# Changing a nanobody's interface with a bacterial amidohydrolase-related protein

The target, a bacterial amidohydrolase-related domain-containing protein: MWKTAGDLGLIIELHIGSEYAAEASELASKYSEFTVLVDHMSEAKYGSGPEYCDVIRMSELENVYMKLSGLNHYADDAPFFESVAPFSRWVADAFGADRVVWGSGDPAIVDVHLEHWSEADRAKVKGDNLQKLLKF

The starting nanobody: QVQLQESGGGLVQAGGSLRLSCAASGSISSIPLMGWYRQAPGKEREFVAAITRGGSAMYADSVKGRFTISRDNAKNTVYLQMNSLKPEDTAVYYCAVFSAGKTFTDYWGQGTQVTVSS

The two are predicted to dock like this:
Amino acid sequence: MWKTAGDLGLIIELHIGSEYAAEASELASKYSEFTVLVDHMSEAKYGSGPEYCDVIRMSELENVYMKLSGLNHYADDAPFFESVAPFSRWVADAFGADRVVWGSGDPAIVDVHLEHWSEADRAKVKGDNLQKLLKF
Amino acid sequence: QVQLQESGGGLVQAGGSLRLSCAASGSISSIPLMGWYRQAPGKEREFVAAITRGGSAMYADSVKGRFTISRDNAKNTVYLQMNSLKPEDTAVYYCAVFSAGKTFTDYWGQGTQVTVSS
Repeated sequence: MWKTAGDLGLIIELHIGSEYAAEASELASKYSEFTVLVDHMSEAKYGSGPEYCDVIRMSELENVYMKLSGLNHYADDAPFFESVAPFSRWVADAFGADRVVWGSGDPAIVDVHLEHWSEADRAKVKGDNLQKLLKF
Repeated sequence: QVQLQESGGGLVQAGGSLRLSCAASGSISSIPLMGWYRQAPGKEREFVAAITRGGSAMYADSVKGRFTISRDNAKNTVYLQMNSLKPEDTAVYYCAVFSAGKTFTDYWGQGTQVTVSS
């Protein structure tokens, strides 16, 4: 009759600032059978050391995924937002290729920001990881 | 609990170099991030540098190009190579370990004094 929410592949998507990273981590620990997807690299204030640390700390939870998105919240150098690449690389390296997803827009941005990753690892970010998360 | 042992501070002339070390020991399950902060007299603590388990580093603008952070994951030790030191770098330098888990726990060393004379 029922499956647990984890058996059903439920995803909790959080649009939160990095000041809520500890609460998000507590949620993810409590609901370890769910996937917790955090939007926009947790809206960390660009140039803030403490907020960067909080984003990185979430990567220790295996059910937390990071959405590489919201780059226009960090800078205005469209279309590739290269000025954000150091931060996005730091976040992506912490979470690893299996737990980063692309938010939307031109996936060529992934190639610019994660140029140090293999093509296979970038493909995970561009769509393969989200495809796995959404399966029934 | 985590214990942090800092070393390598001291007095140095402007333009000189120092290398700080900090070893973490104790009940350590996961250390995603290690770093260095500093506090000059009468000022707030400020970020200097941090490094992830995978070796990716971030620096404060004021030290970029002069300081290099590194870590040895097998020893749970973080290093700060400080080159081209300026009097403005004079501060107590604190090692930090940012652990994850059920709750975020920050561990701080007692600090090591760095004094840069002109």

The site is mostly helical. Nanobody CDR3 lies against the target's Ala21, Ala22, Ser25, Asp54 and Arg57, CDR1 meets Cys53, Ile56 and Glu60, and CDR2 covers Trp90. Numbering is sequential along each chain, with no antibody scheme.

All structures and outcomes here come from computation, and none has been measured. Each step changes nanobody residues in the parent sequence, the best design so far, and is compared with it.

## Step 1: T105K

Thr105 in CDR3 makes a backbone hydrogen bond to the target's Arg57. With lysine there, the modelled interface improves, and T105K enters the parent sequence. The contacts do not explain why: that bond persists, a few others disappear, and nanobody Asp106 approaches the like-charged target Asp54.

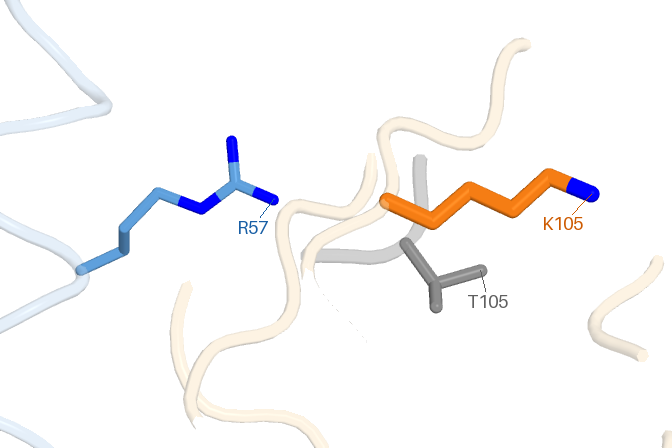
T105K beside Arg57, with the old side chain gray, the new one orange and target residues blue. Dashes in these pictures mark polar contacts in a single prediction; the text goes by what most predictions agree on, which may be fewer bonds.

## Step 2: S99N and F104Y

In CDR3, Ser99 bonds through its backbone to target Arg57, while Phe104 packs against Ala21, Ala22, Ser25, Asp54 and Arg57. Predicted affinity is essentially unchanged, so the parent sequence stays. Asn99 keeps the backbone bond and Tyr104 adds a hydrogen bond to Asp54, perhaps offset by the loss of nanobody Lys105's bond to Arg57.

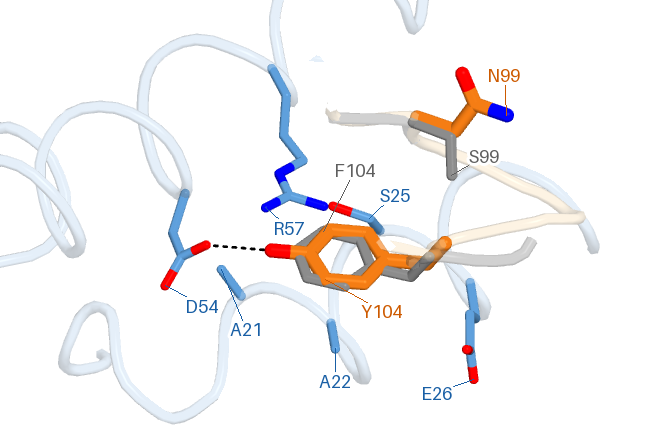
S99N and F104Y with target Ala21, Ala22, Ser25, Asp54 and Arg57.

## Step 3: S99W and F104D

The same two neighbors of target Arg57 now become tryptophan and aspartate. The pair is predicted to be very damaging, and no reliable binding mode emerges. Aspartate would put a negative charge near target Asp54 in place of a packing ring, though the bulk of Trp99 could also be responsible.

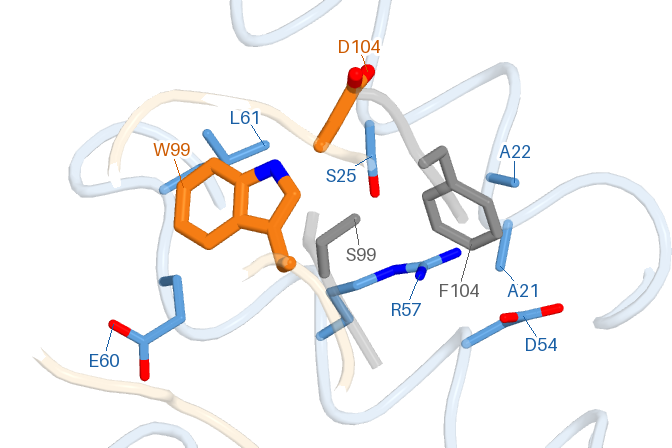
S99W and F104D with target Asp54, Arg57, Glu60 and Leu61.

## Step 4: F98V and F104L

Both CDR3 rings give way to aliphatic side chains: Phe98, which rests on target Cys53 and Arg57, and Phe104, which spans Ala21 to Arg57. Predicted affinity decreases sharply, leaving the nanobody's placement uncertain. Hydrophobicity alone seems insufficient, and at least one position may need a flat ring.

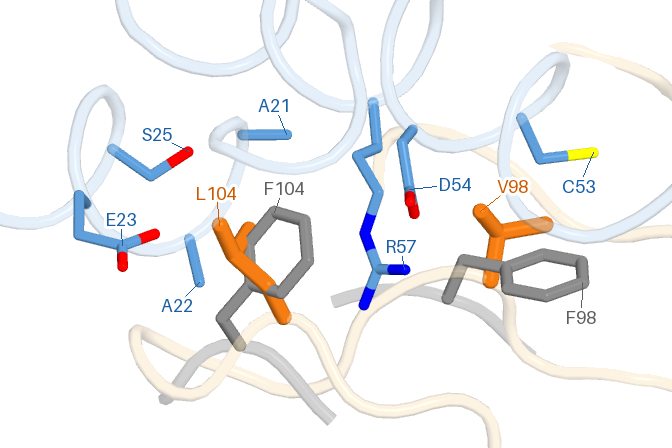
F98V and F104L laid onto the parent's pose, near target Ala22, Cys53 and Arg57.

## Step 5: P32F and F104Y

Pro32 in CDR1 touches only target Glu60, and Phe104 still occupies the patch around Ala22 and Asp54. This combination is computed to be favorable, and both changes carry forward. Phe32 reaches Ile56, Ser59 and Glu60, while Tyr104 hydrogen-bonds to Asp54. Glu60 trades its salt bridge with nanobody Arg53 for bonds to the backbone of Ala100 and Gly101. Broader packing at 32 plausibly helps, but neither change is isolated.

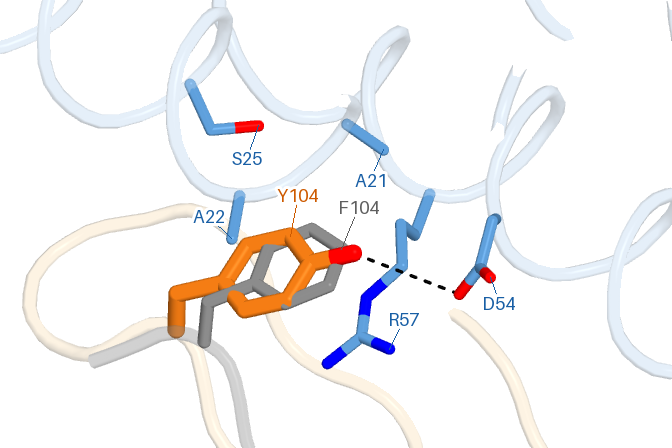
F104Y among target Ala21, Ala22, Ser25, Asp54 and Arg57.

## Step 6: Y104K and D106W

Tyr104 packs on the target's helices and bonds to Asp54, and nearby Asp106 forms a salt bridge with target Arg57. The modelled interface deteriorates badly, with no dependable arrangement of the chains. Removing both a ring and a complementary charge from around one arginine is a likely cause.

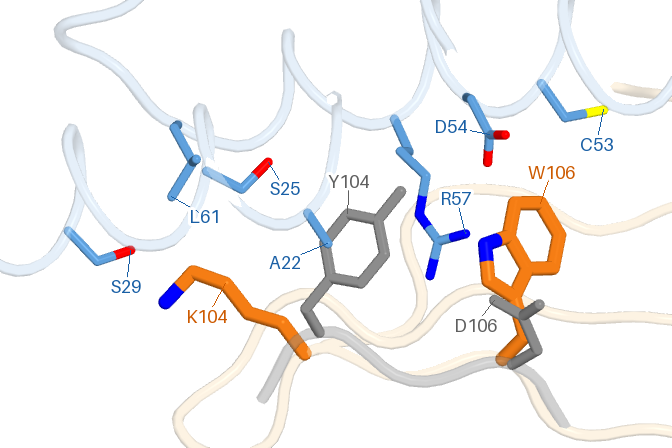
Y104K and D106W laid onto the parent's pose, near target Ser25, Asp54 and Arg57.

## Step 7: Y104I and K105Y

These changes replace Tyr104, the partner of target Asp54, and Lys105, whose backbone bonds to Arg57. Predicted affinity is much lower. Ile104 touches Ala22, Ser25, Glu26 and Arg57 but misses Ala21 and Asp54, and Tyr105 only grazes Arg57. Nanobody Ser99 also loses its bond to that arginine. A ring one position along apparently cannot compensate.

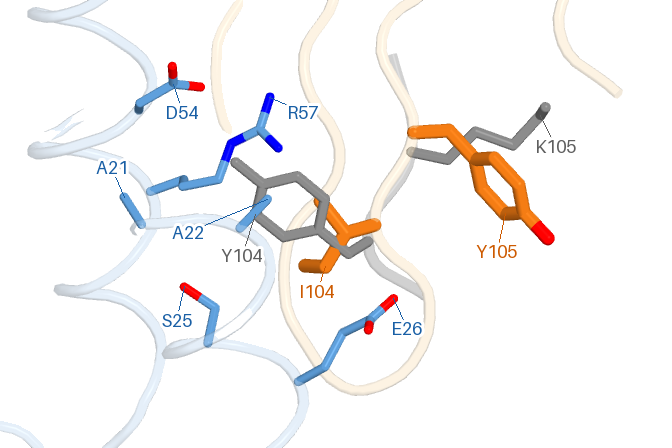
Y104I and K105Y with target Ala22, Ser25, Glu26 and Arg57.

## Step 8: A100L and Y104N

Ala100 in CDR3 lies against target Arg57 and Leu61, its backbone bonded to Glu60, while Tyr104 covers Ala21, Ala22 and Ser25. The pair is computed to be strongly unfavorable and yields no trustworthy complex. Leucine may crowd the loop, and asparagine offers far less packing surface than tyrosine.

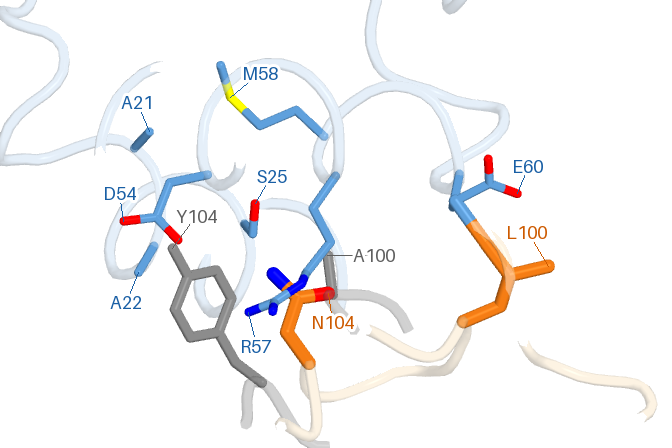
A100L and Y104N with target Ala22, Asp54, Arg57 and Glu60.

## Step 9: Y104H

Here only Tyr104 changes, with its packing on the target's helices and its bond to Asp54. Predicted affinity decreases steeply. His104 still touches Ala21 and Ala22 and hydrogen-bonds to Arg57, but no longer meets Ser25 or Asp54. Nanobody Ala100 and Gly101 also release Glu60. Since phenylalanine serves here too, the size and nonpolar face of the ring probably matter more than the hydroxyl.

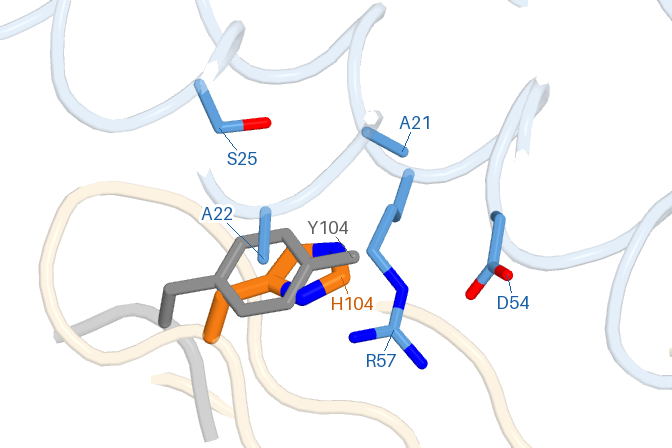
Y104H among target Ala21, Ala22, Ser25, Asp54 and Arg57.

## Step 10: L33S and S99I

Leu33 in CDR1 nestles among target Cys53, Ile56, Arg57 and Trp90, and Ser99 supplies a backbone bond to Arg57. Together the changes are predicted to be severely damaging, and the complex cannot be modelled with confidence. Serine would leave a largely hydrophobic space unfilled, although this step cannot separate that from any effect of Ile99.

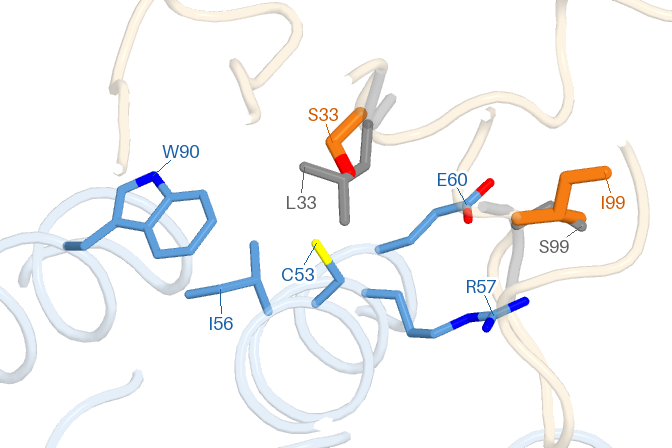
L33S and S99I laid onto the parent's pose, near target Cys53, Ile56, Arg57 and Trp90.

## Step 11: A50M and F98R

Ala50 in CDR2 sits against target Trp90, and Phe98 against Cys53 and Arg57. Predicted affinity is far lower, with no convincing binding mode. Methionine may not fit where alanine does, and Arg98 would bring a positive charge up to the target's arginine.

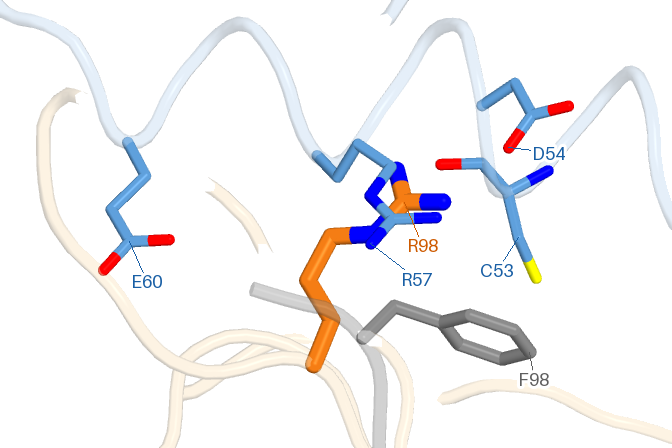
F98R laid onto the parent's pose, near target Cys53, Asp54 and Arg57.

## Step 12: F98H and A100G

Phe98 contacts target Cys53 and Arg57, while Ala100 contacts Arg57, Glu60 and Leu61. Predicted affinity increases, and both changes join the parent sequence. His98 keeps a ring against Arg57, Gly100 makes only glancing contact, and Tyr104 loses its hydrogen bond to Asp54. However, nanobody Gly101 gains a backbone-to-backbone bond with Arg57. Glycine's flexibility may let the loop settle, though histidine could share the credit.

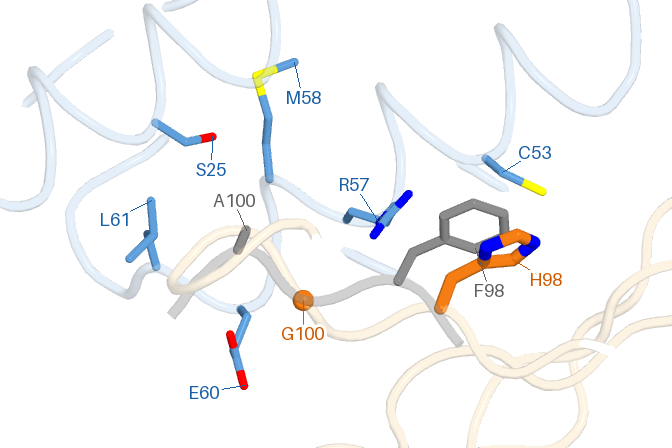
F98H and A100G with target Cys53, Arg57, Glu60 and Leu61.

## Step 13: F32P and D106Q

Phe32, now packed on target Ile56, Arg57 and Glu60, reverts to proline, and Asp106, the salt-bridge partner of Arg57, becomes glutamine. The modelled interface deteriorates greatly, and no credible placement remains. Earlier designs form an interface with Pro32, which casts suspicion on the lost charge, but reduced packing may contribute too.

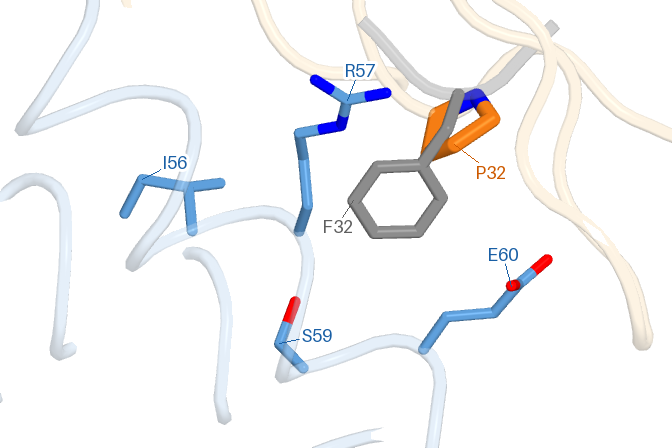
F32P laid onto the parent's pose, near target Ile56, Arg57, Ser59 and Glu60.

## Step 14: S99D and G101M

Both CDR3 residues work through their backbones, Ser99 bonding to target Arg57 and Gly101 to Arg57 and Glu60. The result is computed to be highly unfavorable. Asp99 keeps its bond, whereas Met101 loses both and packs on Glu60 and Leu61 instead. A side chain at 101 may prevent close backbone approach, and a new acid near Glu60 could add to the cost.

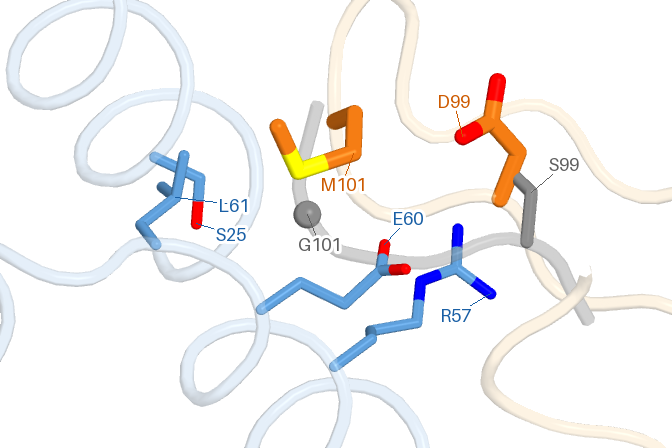
S99D and G101M with target Ser25, Arg57, Glu60 and Leu61.

## Step 15: S56W and Y104E

Ser56 in CDR2 makes a backbone bond to target Trp90 and touches Asp93, while Tyr104 fills its patch and bonds to the backbone of Asp54. Predicted affinity decreases drastically, and the binding mode is unresolved. Glutamate would put an acid near Asp54, as in step 3, and tryptophan may be too large at 56.

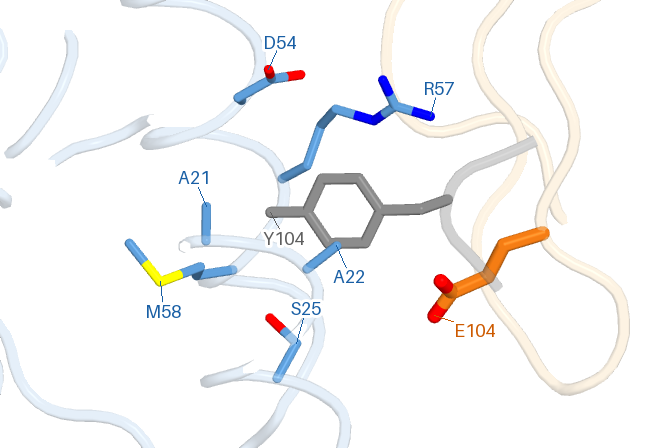
Y104E laid onto the parent's pose, near target Ala22, Ser25, Asp54 and Arg57.

## Step 16: T52I and S99I

Thr52 in CDR2 packs on target Trp90, and Ser99 retains its backbone bond to Arg57. The pair is predicted to be advantageous and is kept. Ile52 extends across Trp90, Asp93 and Ala94, and Ile99 preserves the bond. Added nonpolar contact at 52 is a plausible reason, though not isolated. Because Ile99 is accommodated here, L33S becomes the likelier culprit in step 10.

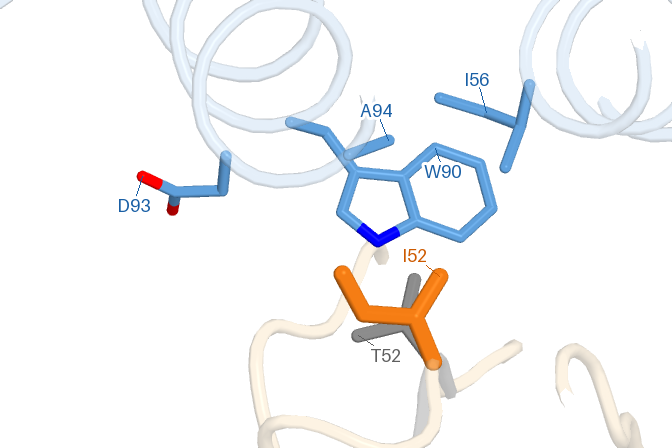
T52I with target Ile56, Trp90, Asp93 and Ala94.

## What this target wants from a binder

The best design carries P32F, T52I, F98H, S99I, A100G, F104Y and T105K. Its interface is confidently modelled, and its predicted affinity is much higher than at the start.

Its sequence: QVQLQESGGGLVQAGGSLRLSCAASGSISSIFLMGWYRQAPGKEREFVAAIIRGGSAMYADSVKGRFTISRDNAKNTVYLQMNSLKPEDTAVYYCAVHIGGKTYKDYWGQGTQVTVSS

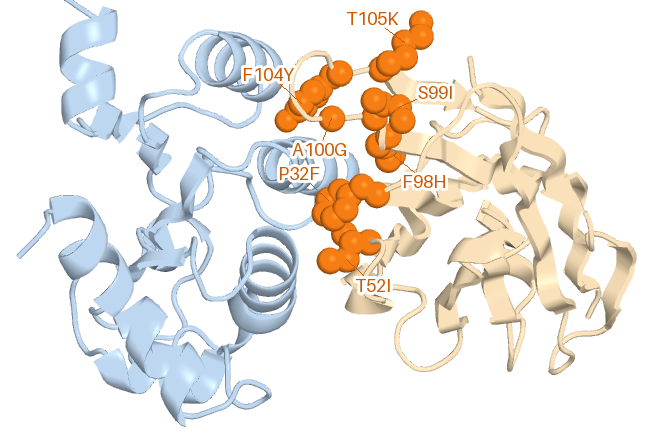
The final complex, with the target pale blue, the nanobody pale orange and the changed side chains as orange spheres.

The predictions favor a binder that surrounds target Arg57, with a ring at 98, an acid at 106 and backbone hydrogen bonds from 99 and 101. The side chain at 99 has some latitude, while glycines at 100 and 101 suit the close approach to Glu60. Position 104 does best as tyrosine or phenylalanine against target Ala21, Ala22, Ser25 and Asp54. On the other side, nanobody Phe32, Leu33 and Ile52 supply nonpolar cover for target Ile56, Trp90 and Ala94, alongside small residues at 50 and 56.

The predictions disfavor smaller or charged residues at 104, serine at 33, valine or arginine at 98, bulk at 50, 56, 100 or 101, and removal of the charge at 106. Only Y104H among these is tested alone, so the other cautions are inferences from paired changes.